# Side-chain replacements in a nanobody modelled against a LigA subunit domain

The surface covered by the nanobody was a largely helical patch near the target's N-terminus, where aliphatic side chains lie among acidic and basic ones. The target was an extradiol ring-cleavage dioxygenase LigAB LigA subunit domain-containing protein from Chromatiales. All structures and effects described here come from computational prediction, and none was confirmed by experiment.

Target sequence: MTRLIELLKRLGADAKLAEVYKRNPQKVMEETGLNKEEMMLLKEGDTKKLKDATGLGSLKKTNIIVKAYDQ

Starting nanobody: EVQLQASGGGLVQAGGSLRLSCAASGSDFVVVTWAWYRQSPGKERELVAKSVLDITDYADSVKGRFTISNDAAKNTVDLQMNSLKPEDTAVYYCNARPFAFSGSGPVANSVWGQGTQVTVSS

Predicted structure:
Amino acid sequence: MTRLIELLKRLGADAKLAEVYKRNPQKVMEETGLNKEEMMLLKEGDTKKLKDATGLGSLKKTNIIVKAYDQ
Amino acid sequence: EVQLQASGGGLVQAGGSLRLSCAASGSDFVVVTWAWYRQSPGKERELVAKSVLDITDYADSVKGRFTISNDAAKNTVDLQMNSLKPEDTAVYYCNARPFAFSGSGPVANSVWGQGTQVTVSS
């Protein structure tokens, strides 16, 4: 889950990455090197499942993007 | 389109330090993957350090001595090289995999900076 955690954190911190992700989520996930399970979790966008799988406390869903925000 | 400019090479005695920098310029892009490669005379170019977002990987020969870091706001990647050895002598190249906002689709080809010579004398 390390790669999924870092992608979620970076999507919350980097507006340019978030915009590119909106346009082509599959390619960003592939470039980040997410495995099949991580891709399915992120595509589903269920923040509760994502919190359970990653341990991240601050997840927010905006449009089709789930992001992590630092406290 | 996206261009890389590397800097920071030079001559240093064994045990010394150098910091390489690489800056990406261009319109409407974000870099997800940065890398530093090096090439010694008569050898193949080899990966030294890689950064995918904030996840780093290093060649075994440089672990604990080199640190890759990126600054997404400035579109830069650095390689801090400590405890340098004569065998670290090489031409160093930065590499990036930018995402462009063009309508033609995903990731453009890898982009390479010009080589910068690092020479470590004994």

Residues are numbered sequentially along each chain, without an antibody numbering scheme. Initially, the binder's CDR2 lay against the target's T2, R3, E6, L7, R10 and T32. CDR1 met target residues K16, L17, V20 and E31, while CDR3 covered V20, K27, V28 and E31. Each variant was made from the running best and compared with it.

## F101->A

F101->A was predicted to be harmless. In CDR3, the phenylalanine had rested against the target's V20, whereas alanine lost that contact and formed a backbone hydrogen bond to the target's R23. The ring therefore seemed dispensable, although the starting design remained the running best.

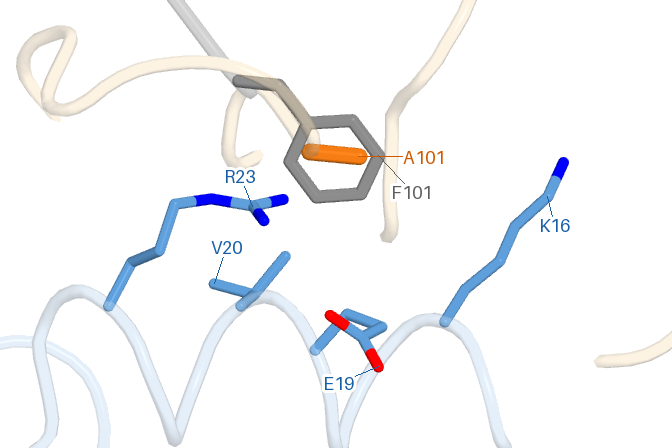
F101->A near target residues K16, E19, V20 and R23, with the old side chain in gray, the new one in orange and the target's residues in blue. Each close-up shows one of several predicted models, with close polar atoms joined by dashes; the text follows the consensus of the predictions, so the two can differ.

## P106->H

P106->H left the modelled interface about the same. This CDR3 proline had no consistent contact with the target, and histidine only grazed the target's K27, apparently too lightly to matter. It was not retained.

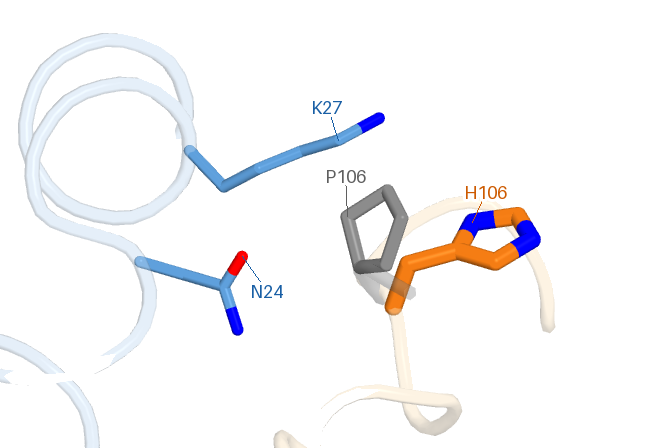
P106->H beside target residues N24 and K27.

## L53->G

With L53->G, the modelled interface deteriorated. The CDR2 leucine had nestled against the target's L7, E6 and R10, while glycine only brushed the latter two. New backbone hydrogen bonds, from binder V31 and V32 to target R10 and from binder D54 to target E6, evidently did not compensate for the missing nonpolar bulk. Leucine stayed.

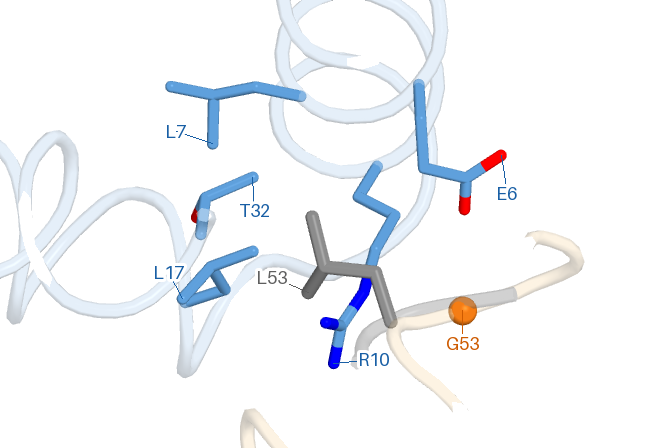
L53->G among target residues E6, L7, R10, L17 and T32.

## A108->L

A108->L was predicted to boost binding and became the running best. Alanine at this CDR3 position had made no lasting contact, but leucine reached the target's K27 and E31. Both are charged at their tips, yet their carbon stems offer surface to a nonpolar neighbour. The binder's P106 also settled against target V20 and R23, so part of the gain may have come from the seating of the loop.

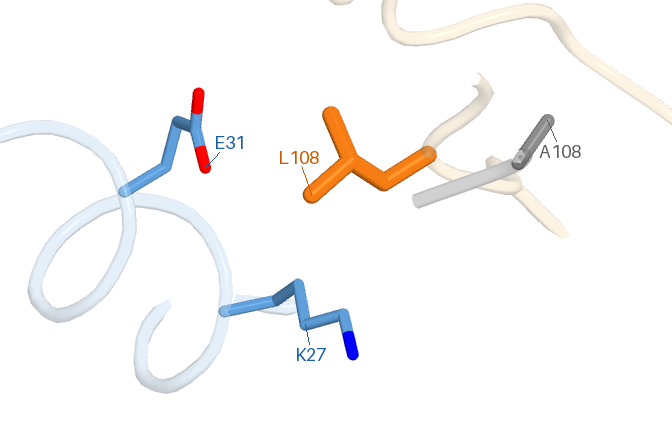
A108->L next to target residues K27 and E31.

## F101->L

F101->L made neither a better nor a poorer predicted binder and was set aside. Phenylalanine in the running best touched the target's E19 and V20, and leucine kept only V20. Nearby, binder S102 gained a backbone hydrogen bond to target R23, and binder P106 met target N24. As with alanine, the loop appeared able to accommodate loss of the ring.

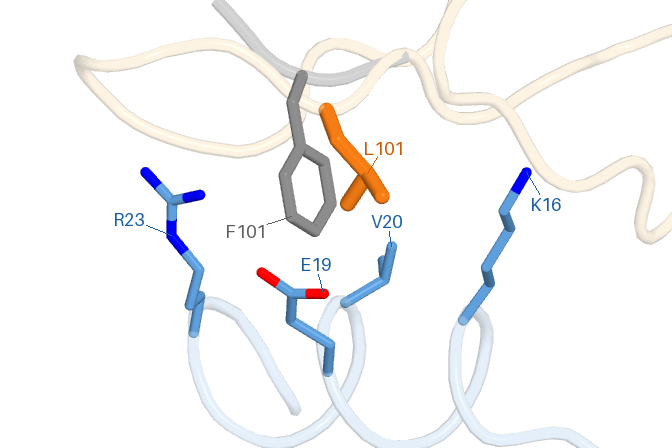
F101->L with target residues K16, E19, V20 and R23.

## L108->I

The modelled interface held steady after L108->I. Isoleucine lay against the target's K27 and E31 as leucine had. Elsewhere, binder F101 reached target R23, and binder D54 no longer sat close to the like charge of target E6. Either branching pattern seemed to suit position 108, and leucine was kept.

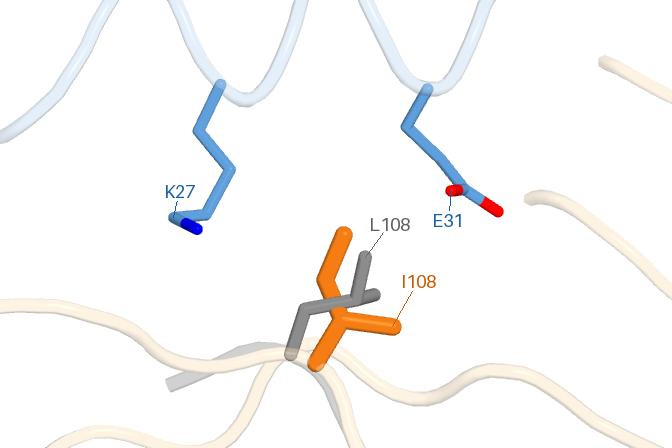
L108->I alongside target residues K27 and E31.

## D28->Q

D28->Q was predicted to be harmless but was not adopted. The CDR1 aspartate had formed a salt bridge with the target's K16, whereas glutamine found no regular partner, and binder L53 lost contact with target T32. The ion pair apparently contributed little, as is common when water competes for the charges.

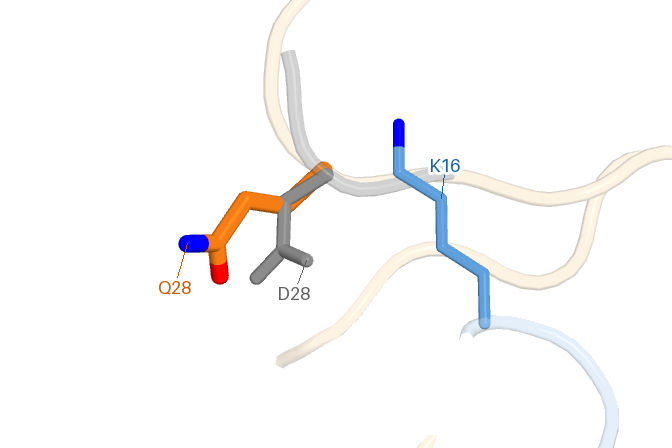
D28->Q and the target's K16.

## I55->Q

I55->Q had no appreciable effect on predicted binding. Glutamine preserved this CDR2 residue's contacts with the target's T2, R3 and E6 and added a hydrogen bond to E6, while binder D54 was no longer close to that glutamate. Covering this polar patch did not seem to require a hydrophobic side chain, but isoleucine remained.

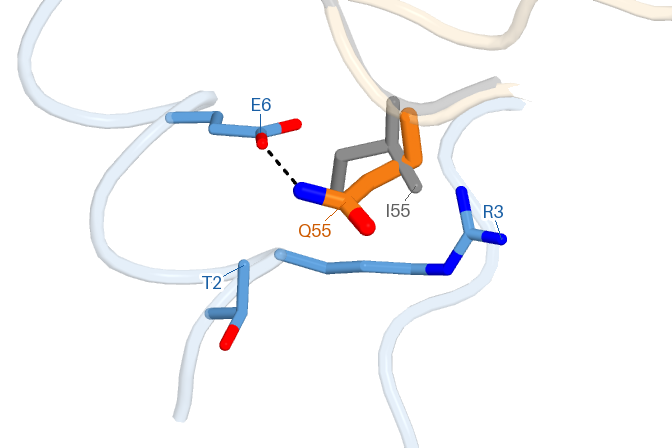
I55->Q against target residues T2, R3 and E6.

## S104->D

For S104->D, the modelled interface was essentially unchanged. The CDR3 serine had only skimmed the target's R23, and aspartate made no persistent contact. The added negative charge thus found no partner, and it was not carried forward.

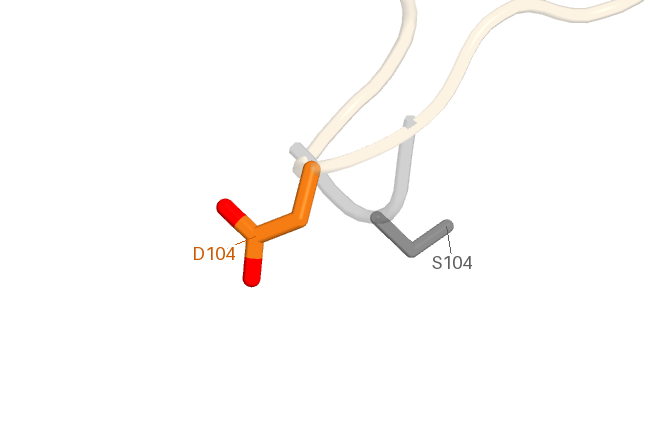
S104->D, with no target residue close enough to be drawn.

## T33->D

T33->D was predicted to be harmful and was discarded. The CDR1 threonine had hydrogen-bonded to the target's E31, which aspartate scarcely reached, and binder F99 lost contact with target K27. The likely cause was the exchange of a hydroxyl donor for a carboxylate, which normally cannot donate to glutamate and tends to repel it.

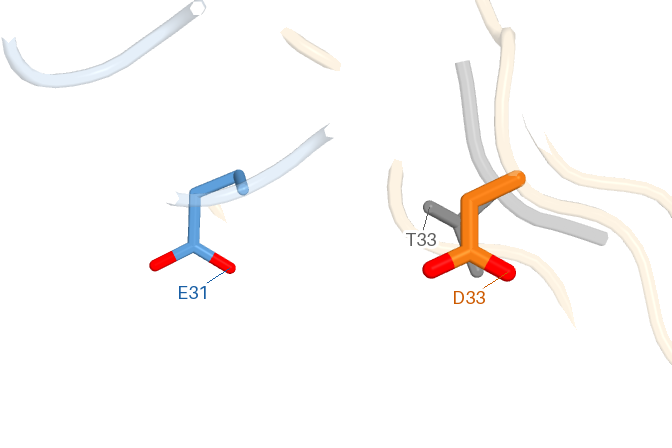
T33->D facing the target's E31.

## F101->R

F101->R was predicted to be neutral for binding. Arginine kept the contact with target V20, formed a salt bridge with target E19 and made a backbone hydrogen bond to target R23. However, it also lay against the like-charged target K16. Binder P106 left target V20 and R23, while binder V107 met target N24. These changes may have cancelled, or the position may simply have mattered little, as alanine and leucine had suggested. Phenylalanine stayed.

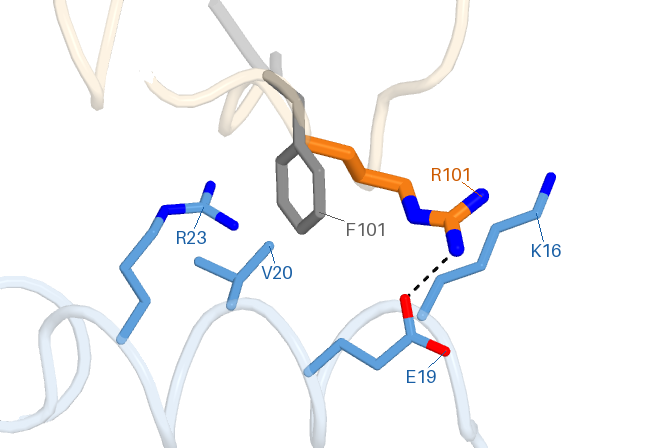
F101->R amid target residues K16, E19, V20 and R23.

## L108->Q

L108->Q gave a poorer predicted binder, so leucine was retained. Glutamine stayed against the target's E31 and hydrogen-bonded to it, but lost the contact with target K27. Binder L53 also parted from target T32. Given the tolerance for isoleucine, nonpolar contact appeared more valuable here than an added hydrogen bond.

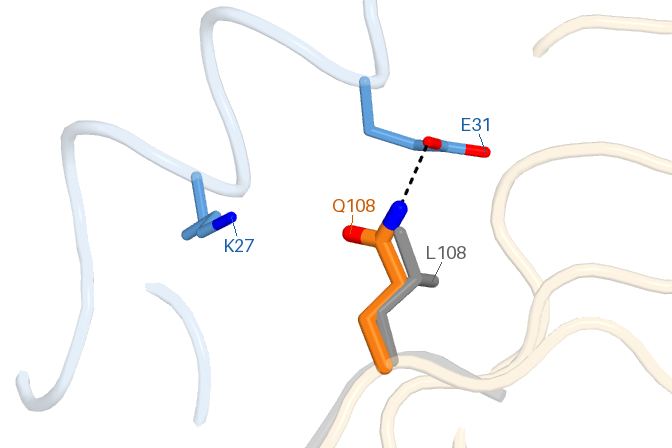
L108->Q near target residues K27 and E31.

## P106->R

P106->R was predicted to diminish binding severely and was rejected. Proline now lay against the target's V20 and R23, whereas arginine made only glancing contact with target N24. Binder F101 gained contact with target K16, and both F101 and G103 formed backbone hydrogen bonds to target R23. Farther away, binder V30 lost target L17, and binder L53 lost target E6 and T32.

A long cation near R23 may have disturbed the whole binding pose. The earlier tolerance for histidine argued against a strict need for proline, although that variant predated L108 and the proline's engagement with the target.

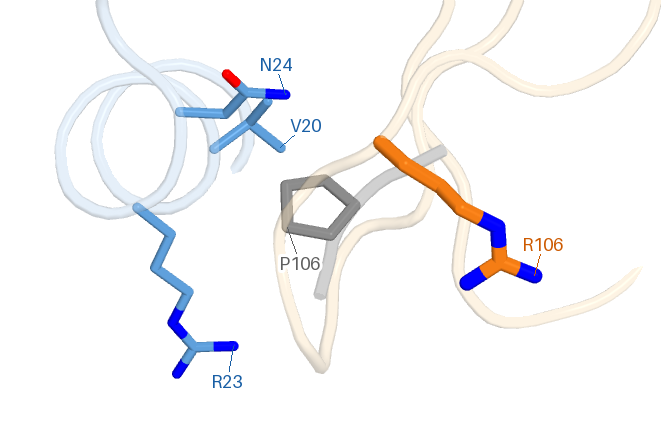
P106->R with target residues V20, R23 and N24.

## D54->T

The modelled interface improved with D54->T, which joined L108 in the running best. The CDR2 aspartate had placed a negative charge close to the target's E6, whereas threonine hydrogen-bonded to that glutamate. Relief of repulsion and the new bond probably both helped, though this variant could not separate them.

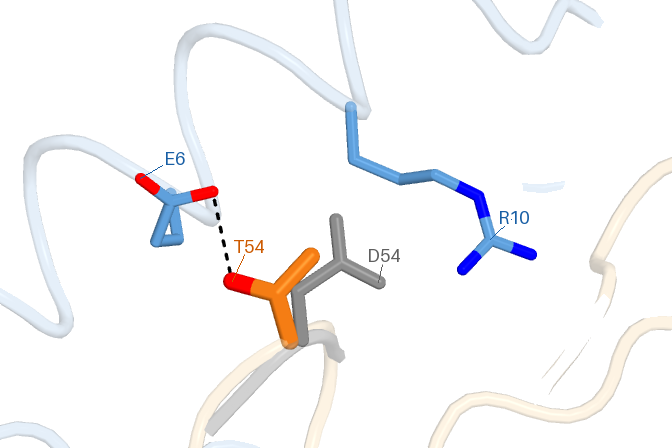
D54->T beside target residues E6 and R10.

## G105->R

G105->R was predicted to be harmless, and glycine was kept. A marginal contact between this CDR3 position and the target's R23 gave way to arginine resting against target N24. Unlike its neighbour at 106, the position accepted a large cation, perhaps because glycine had supplied so little of the interface.

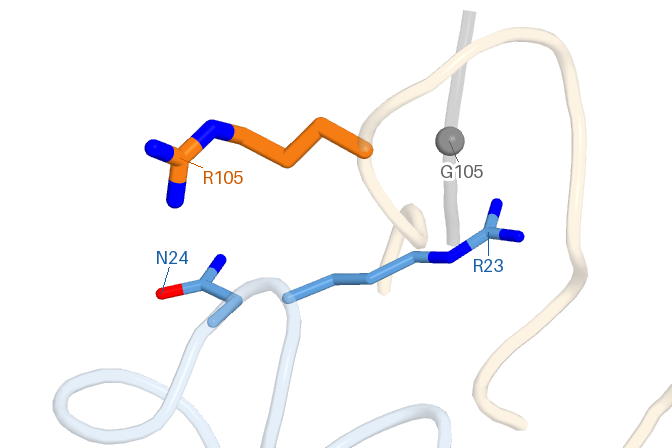
G105->R next to target residues R23 and N24.

## L108->H

Predicted binding diminished with L108->H, which was not retained. Leucine in the running best contacted the target's E31. Histidine preserved that contact and added a hydrogen bond, while binder F101 reached target K16. The contacts alone did not explain the decline, but the parallel with glutamine suggested a preference for an aliphatic side chain.

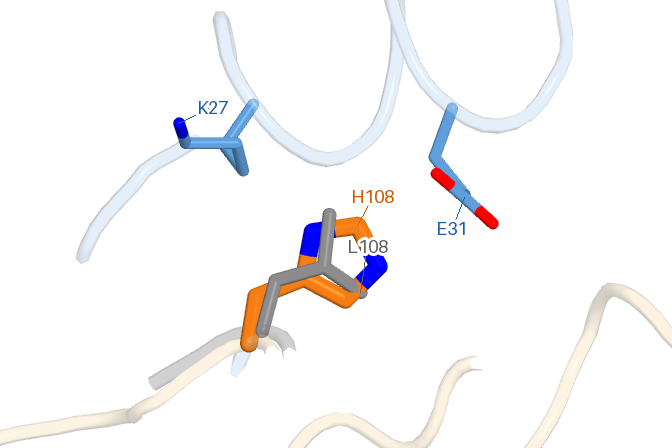
L108->H by target residues K27 and E31.

## R97->K

R97->K was predicted to be harmful despite conserving the charge, and arginine stayed. Lysine at this CDR3 position still touched the target's E31 but lost the salt bridge, and binder F101 lost target E19. Arginine's greater reach and broad guanidinium group probably suited the carboxylate better.

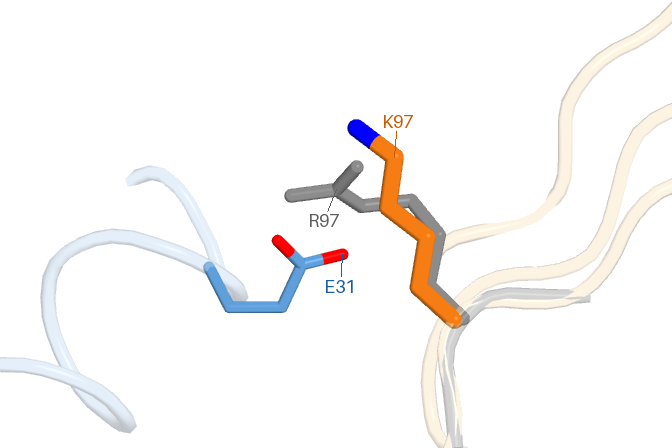
R97->K opposite the target's E31.

## The resulting design

The best design overall carried D54->T + A108->L. It was a far better predicted binder than the starting nanobody, and its interface was modelled with confidence.

Final nanobody: EVQLQASGGGLVQAGGSLRLSCAASGSDFVVVTWAWYRQSPGKERELVAKSVLTITDYADSVKGRFTISNDAAKNTVDLQMNSLKPEDTAVYYCNARPFAFSGSGPVLNSVWGQGTQVTVSS

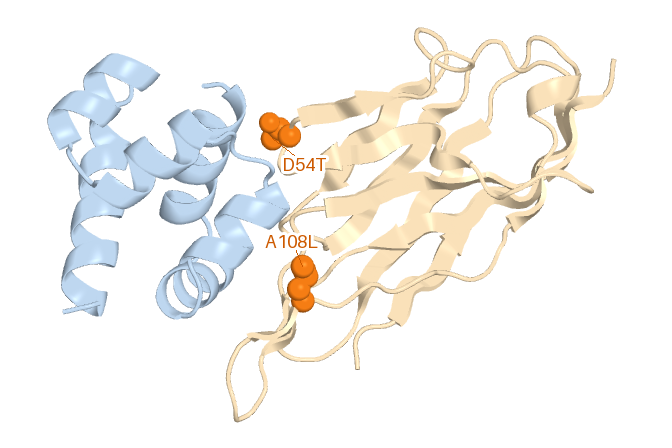
The whole final complex, with the target in pale blue, the binder in pale orange and the side chains that differ from the start as orange spheres.

## What the predictions favor

The predictions favored surrounding the target's E31 with complementary binder residues: arginine at 97 for a salt bridge, threonine at 33 for a hydrogen bond, and leucine or isoleucine at 108 for nonpolar contact. Around the target's E6, L7 and R10, they favored leucine's bulk at binder position 53 and a neutral hydrogen-bond donor at 54. Binder P106, against target V20 and R23, was best preserved. Binder V30, V32, V52 and F99 supplied further nonpolar contacts but were never varied, while positions 28, 55, 101, 104 and 105 tolerated the replacements tried.

The models argued against aspartate facing the target's glutamates from binder positions 33 or 54, glycine at 53, lysine at 97, arginine at 106, and glutamine or histidine at 108. An added hydrogen bond did not reliably improve predicted binding, and the one that accompanied a gain also replaced a clash of like charges.